# Designing a minibinder against the phosphate transport regulator

Target, the phosphate transport regulator: MRFRVTPHDSSFFDIMAETADCLVRGSALLVQILNADMKDRKELAAKLHEVENEADGFTHKLYQKLNQTFVTPLDRDDLYLLASNMDDCMDYMDEAGDLIVLYKIGELPKRVVAQVNVLQRCAELTAEAAPRLRSMDSLRDYWVEINRLENEADREYRRLLADLFEKEDDPKRIIKLKDIITSLERGVDAFERLANAVETIAVKES

Starting binder: SASARRARRRRIRRAYKERLRVLFRDYSEREREAYREFGGDPALQRAAFRAFQPEYDRKEREYYEALQ

Co-folded model of the target and the binder:
Amino acid sequence: MRFRVTPHDSSFFDIMAETADCLVRGSALLVQILNADMKDRKELAAKLHEVENEADGFTHKLYQKLNQTFVTPLDRDDLYLLASNMDDCMDYMDEAGDLIVLYKIGELPKRVVAQVNVLQRCAELTAEAAPRLRSMDSLRDYWVEINRLENEADREYRRLLADLFEKEDDPKRIIKLKDIITSLERGVDAFERLANAVETIAVKES
Amino acid sequence: SASARRARRRRIRRAYKERLRVLFRDYSEREREAYREFGGDPALQRAAFRAFQPEYDRKEREYYEALQ
């Protein structure tokens, strides 16, 4: 780890906090898509995509700043990894919302609702943790809870896959649902990768 | 359609992110090498940064422009 000599450059952390706020807004929209009548889902998915575009802009801004800054407040790899994992979280939520609309999926299984609730909780925890990334203090509860949520989500995801292949008779519906649940699981995995990166960085900085 | 355009952008964006992952890993390795060689001299570290930074800035910009 490199020694930091300019502690005042907080713009990386401001950008990441803005991105974390996008994750909260995106996850809330994904919950709304699940609760909405089918006719209303297209408008909600468009709003989710607007949030994804906003988050993408923050991610690009952070990447540009990484290239242009000689002394960074954390290792360059670490800042990239944090931003990249946040972007993945948003990307997979946006994809899931888009697929639900594209596939006209109708009723979603209860376990899919549970997956989205986990995503929302992960997003909320990430936004709560974001102000503390600047100091890397008091983040253990964050990554421990994200890892707990991911373990539960992984077990539910595996049950959902098993149920899908055993109980659904329509191969088109199987493919559609599998795509959606896979995208949601990848979103949870991205939150776990983000939390693991935070843990690794926090250990280095301690 | 709007959905088709979003799907295409996601695929291109994911390819862009893979290229960036390789780029930033390589950049960080060159920075670590410069620190190992020049760590006792901040002016030489800055000179090394100035020598290789434009390549990485140009490549990131090129990759991002391909998304537009």

Every structure and outcome here is a computed prediction, with no experimental confirmation.

## 1. R13->N and K17->L

Relative to the starting baseline, R13->N and K17->L make the predicted interaction far weaker. Binder R13 forms salt bridges with target E52 and D56, and binder K17 with target D87 and D88. The neutral replacements yield no reliable pose, suggesting that this acidic surface needs positive partners.

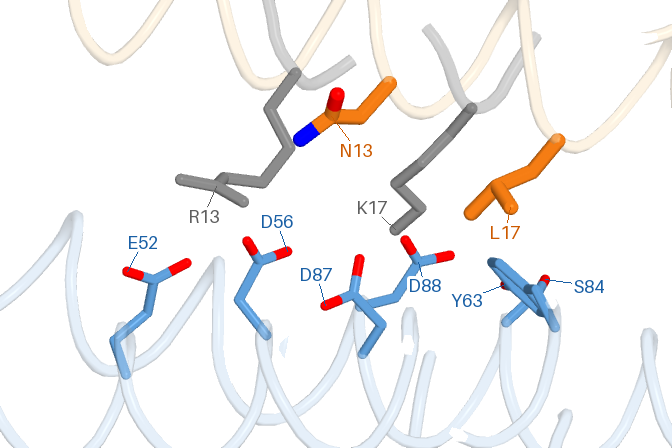
K17->L and R13->N near target E52, D56, D87 and D88, with old side chains gray, new ones orange and target residues blue. The close-ups each come from a single predicted structure, whose polar contacts are dashed; a bond that most other predictions lack is treated as absent in the text.

## 2. R14->Y, S28->T, F49->A and E60->W

The binder takes R14->Y, S28->T, F49->A and E60->W, and its predicted affinity falls. Position 14 loses its salt bridges to target D91 and E95, and the small alanine reaches only target F70. Binder W60 adds packing, but the pose shifts and no single swap can be blamed.

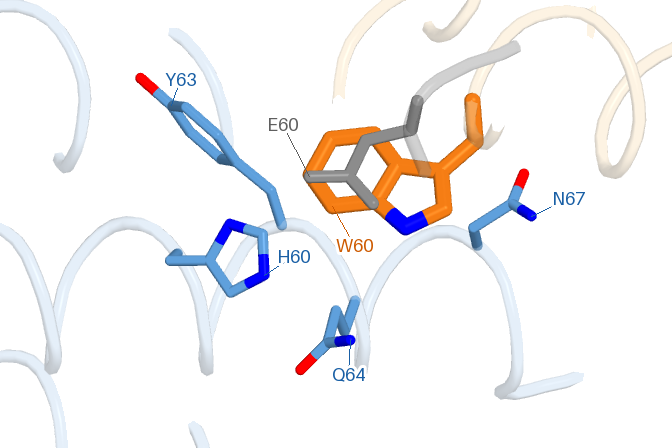
E60->W beside target H60, Y63, Q64 and N67.

## 3. Y35->S and E65->A

In silico, Y35->S and E65->A should raise affinity, and both enter the baseline. Neither position touches the target steadily, before or after. Binder K17 picks up target S84 while other contacts disappear, so the gain has no clear structural explanation.

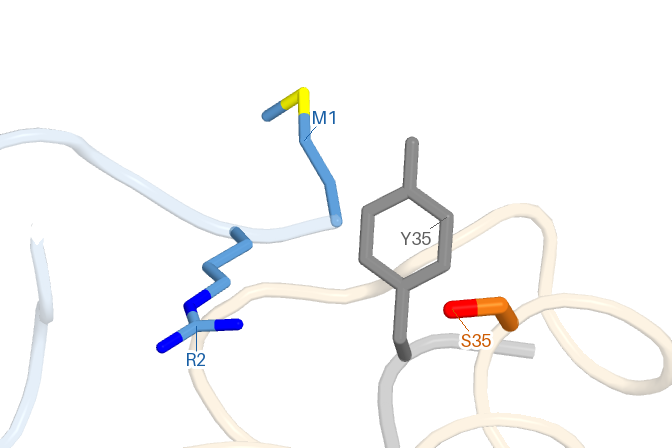
Y35->S with target M1 and R2.

## 4. K17->R and Q45->L

As modelled, K17->R with Q45->L is a large loss for binding. The arginine bridges to target D87 and D91 but gives up lysine's links to target Y80, S84 and D88. Binder L45 still rests against target F70. Charge alone may therefore be insufficient at position 17.

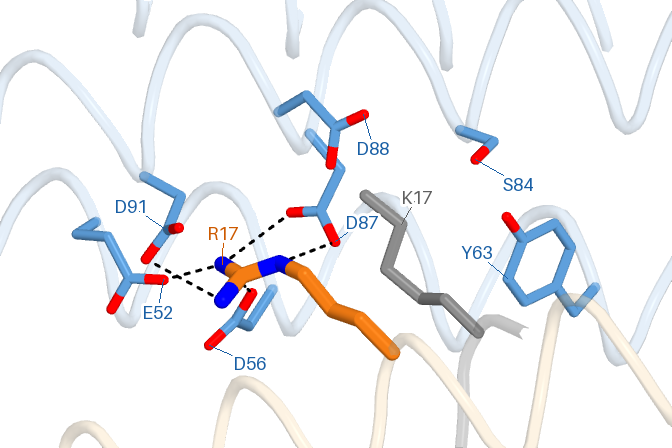
K17->R among target S84, D87, D88 and D91.

## 5. P42->L

P42->L is predicted to be detrimental relative to the baseline. Proline only grazes target F70, whereas leucine reaches target F3. Meanwhile binder F49 loses its packing against target N67 and R76, so the new contact may come at the expense of helix 2's fit.

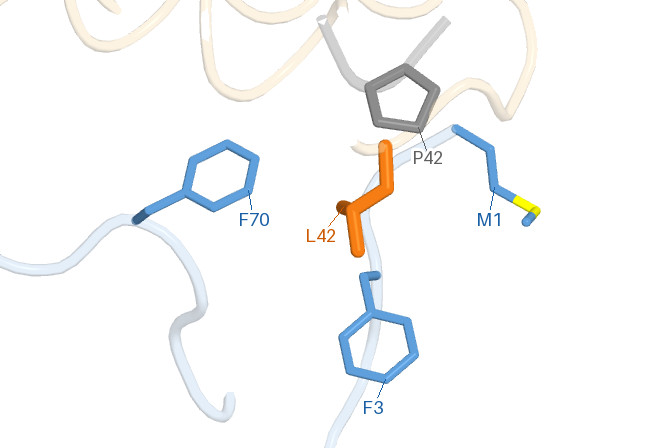
P42->L near target M1, F3 and F70.

## 6. R13->N, K17->S, F49->E and E60->L

Owing to R13->N, K17->S, F49->E and E60->L, the modelled complex weakens sharply. The binder cannot be placed with confidence. As in step 1, the positive charges at 13 and 17 are gone, and here an acid also replaces the ring lying against target F70.

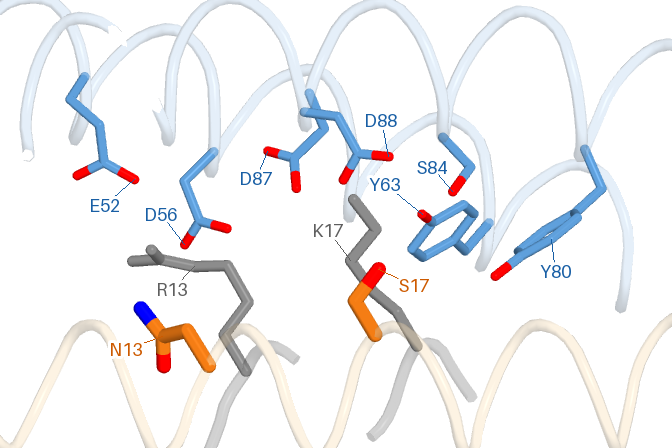
K17->S and R13->N, laid onto the earlier design's pose, near target E52, D56, D87 and D88.

## 7. S3->Y, R6->H, R13->Y and E31->D

Relative to the baseline, S3->Y, R6->H, R13->Y and E31->D make the computed interaction weaker. Binder Y3 and H6 meet target L102, and binder D31 pairs with target R76. These gains may not repay the salt bridges that positions 6 and 13 lose to target D98, E52 and D56.

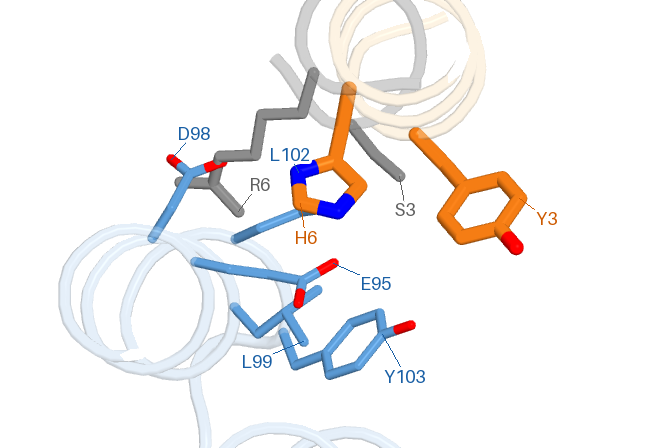
R6->H and S3->Y near target D98, L99 and L102, with the old binder laid onto the new pose.

## 8. Y27->R

With Y27->R, the binder's expected affinity falls. Tyrosine lies against target R76. Arginine adds hydrogen bonding to target N67 but brings its positive charge close to that same R76, making repulsion a plausible cause.

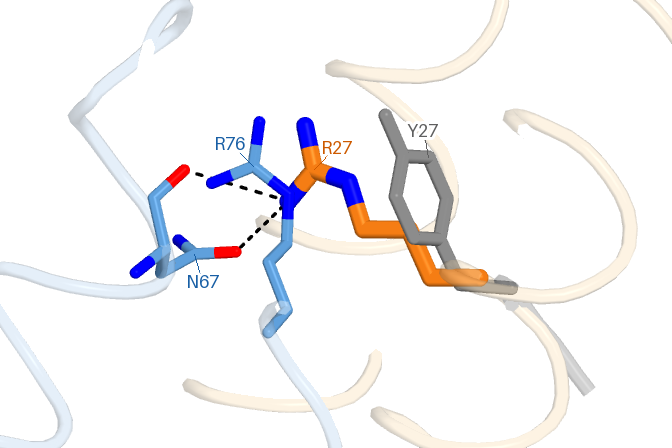
Y27->R beside target N67 and R76.

## 9. S3->H

In silico, S3->H should raise affinity, and it is carried forward. Histidine keeps serine's hydrogen bond to target D98 and also reaches target L102, a pairing of polarity and bulk that may explain the gain. Binder R13 also acquires a salt bridge to target D87.

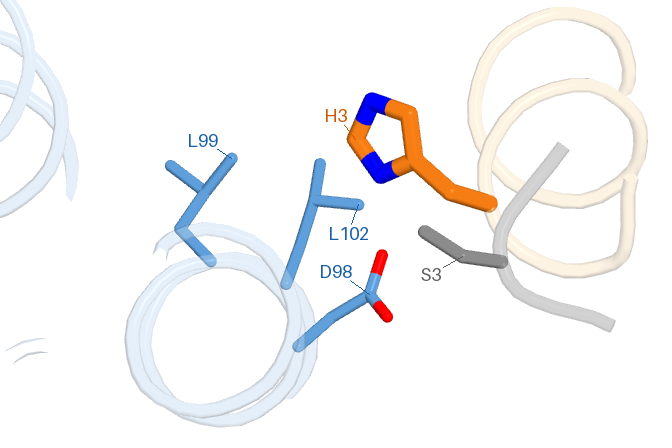
S3->H near target D98, L99 and L102.

## 10. R14->L

The prediction for R14->L is a large loss for binding. Arginine pairs with target D91 and E95 and leans on target Y92, while leucine makes no lasting contact. Nearby binder R10 also loses salt bridges. This lone swap suggests that R14 anchors a wider charged network.

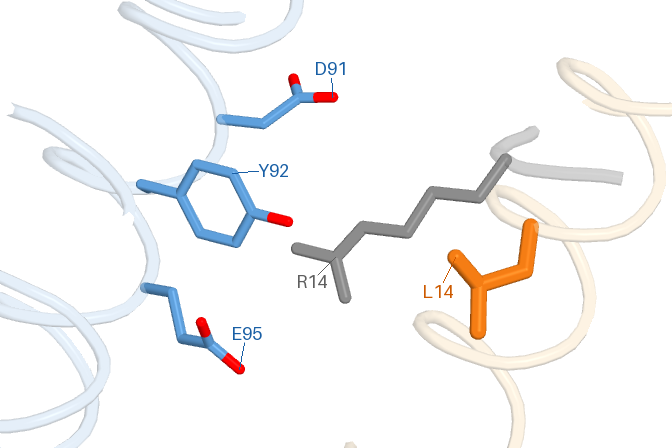
R14->L facing target D91, Y92 and E95.

## 11. Q53->H and Y56->N

Q53->H and Y56->N are expected to be strongly detrimental. Both new residues hydrogen-bond to target N67, but the bond to its backbone goes, as does binder Y56's packing against target Y63 and Q64. A small amide probably cannot replace that aromatic surface.

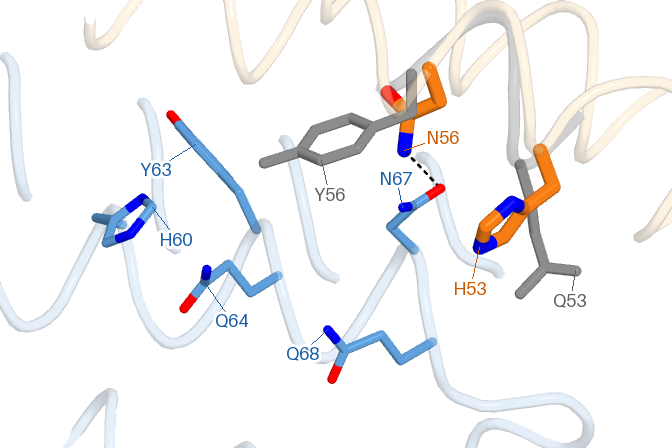
Y56->N and Q53->H near target Y63, Q64 and N67.

## 12. Q45->R

Owing to Q45->R, the predicted complex strengthens, and the swap joins the baseline. Glutamine and arginine both sit against target F70, so the contacts do not explain the improvement.

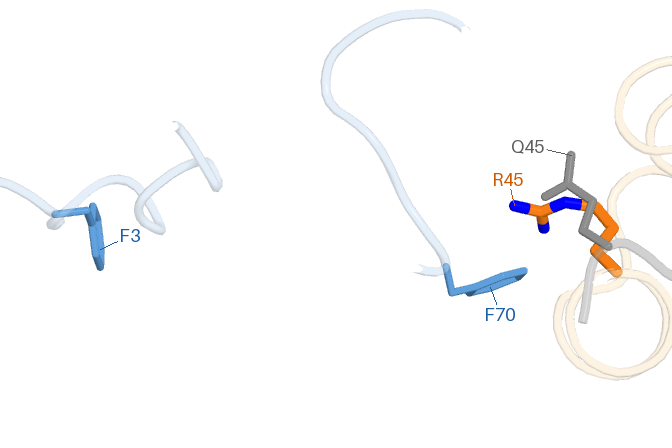
Q45->R beside target F3 and F70.

## 13. R9->Y

Relative to the baseline, R9->Y makes the modelled interaction weaker. Tyrosine gains a hydrogen bond to target D56, where arginine has no steady partner. Losing positive charge near an acidic surface may cost more than that bond returns.

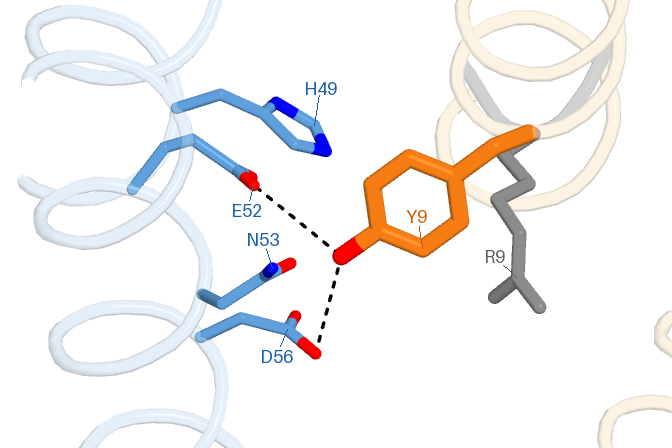
R9->Y near target E52, N53 and D56.

## 14. R6->P, E31->K, R46->N and Y64->V

The binder receives R6->P, E31->K, R46->N and Y64->V, and its computed affinity falls steeply. Positions 6 and 31 lose salt bridges to target D98 and R76 respectively, position 46 leaves target F70, and the pose moves. Proline may also distort helix 1.

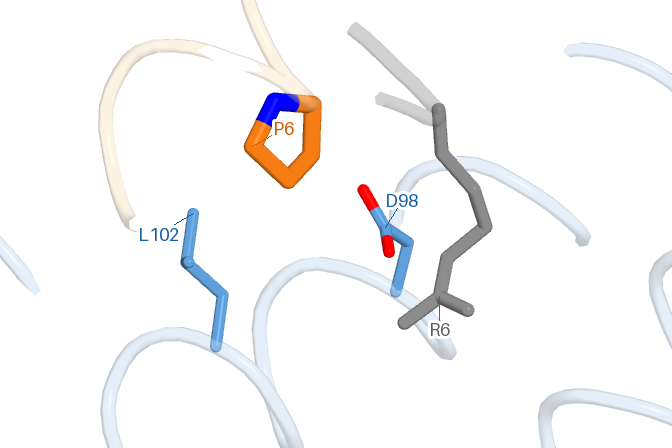
R6->P near target D98 and L102, with the old binder laid onto the new pose.

## 15. R21->Q, Y27->F, R45->I and E60->R

In silico, R21->Q, Y27->F, R45->I and E60->R should lower affinity greatly. Each new side chain still touches the target, but binder F27 lacks tyrosine's hydrogen bond to target R76, and the arginine favored in step 12 is gone. The contributions cannot be separated.

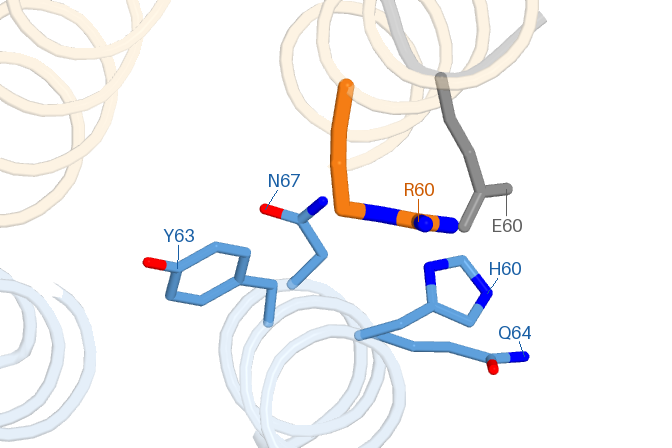
E60->R beside target H60, Y63, Q64 and N67.

## 16. H3->R, K17->N, R21->V and R32->Y

Together, H3->R, K17->N, R21->V and R32->Y are a large predicted loss for binding. No dependable pose emerges. Plausibly, too much charge pairing disappears: binder K17 with target D87 and D88, and binder R32 with target D75 and D77.

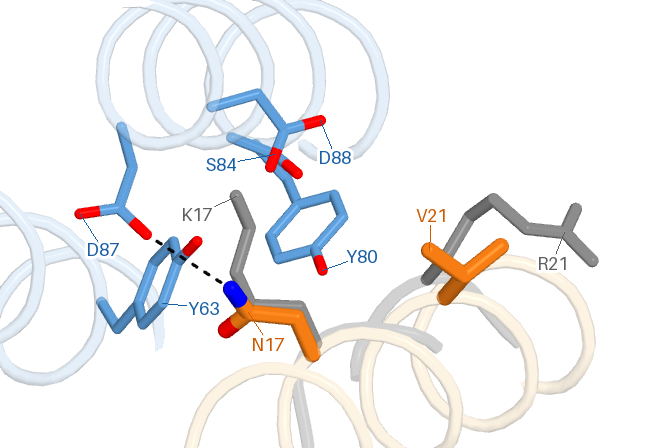
K17->N and R21->V near target Y80, S84, D87 and D88.

## 17. R21->L, E31->D, E60->F and Y64->D

R21->L, E31->D, E60->F and Y64->D are predicted to be beneficial, and all are kept. Leucine extends position 21's packing from target Y80 to L81, and binder D31 preserves the salt bridge to target R76. Phenylalanine trades a hydrogen bond to target Q64 for packing across target Y63, Q64 and N67. Binder D64 hydrogen-bonds to target H60, which tyrosine only brushes.

Better coverage of these largely uncharged patches may explain the gain, though no swap is isolated. Binder H3 meanwhile loses its hydrogen bond to target D98 and its contact with target L102.

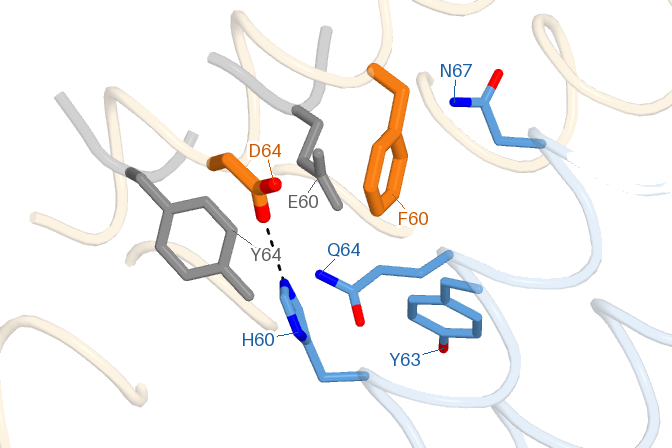
E60->F and Y64->D near target H60, Y63, Q64 and N67, with the old binder laid onto the new pose.

## 18. R9->N, K17->F, Y27->W and R46->V

Owing to R9->N, K17->F, Y27->W and R46->V, the modelled complex weakens greatly. Binder F17 lies against target Y80 but cannot pair with target D87 and D88. Position 9 loses its recently formed salt bridge to target D56. Binder W27 and V46 retain their packing partners, which points toward lost charge as the cause.

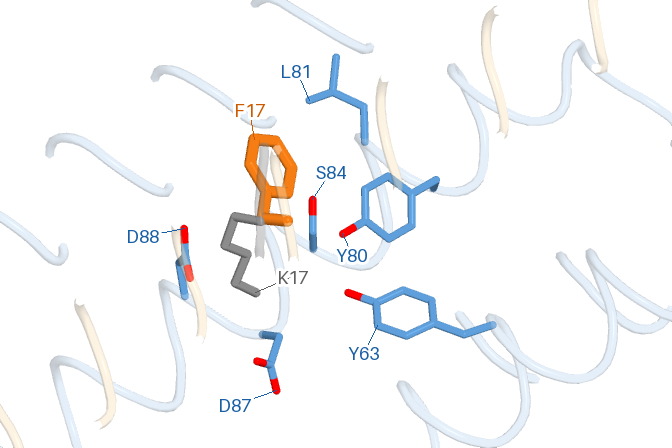
K17->F near target Y80, S84, D87 and D88.

## What this target wants

The best design comes from step 17 and is predicted to bind far better than the start. It carries S3->H, R21->L, E31->D, Y35->S, Q45->R, E60->F, Y64->D and E65->A.

Final binder: SAHARRARRRRIRRAYKERLLVLFRDYSERDREASREFGGDPALRRAAFRAFQPEYDRKFREYDAALQ

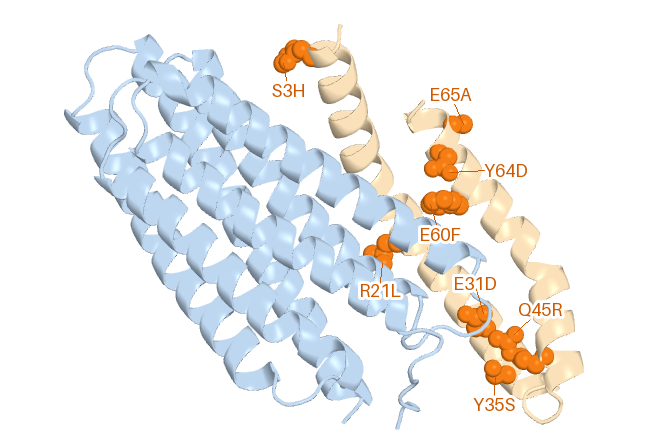
The final complex, with the target pale blue, the binder pale orange and side chains that differ from the start as orange spheres.

The predictions favor a positive face on binder helix 1, where R9, R10, R13, R14 and K17 meet target E52, D56 and the acids from D87 to E95. R14 has the strongest direct evidence. Every design replacing K17 fares far worse, even with arginine, although each includes other swaps.

Beyond that face, they favor nonpolar packing: binder L20, L21 and F24 around target Y80, binder F49 on target F70, and binder F60 on target Y63. They also prefer histidine at binder position 3 and arginine at 45, with tyrosine at 27 and an acid at 31 beside target R76.

The predictions argue against neutralizing the basic face, placing positive charge next to target R76, or putting leucine at binder position 42. Less certainly, they disfavor proline in helix 1 and smaller side chains at binder positions 49 and 56.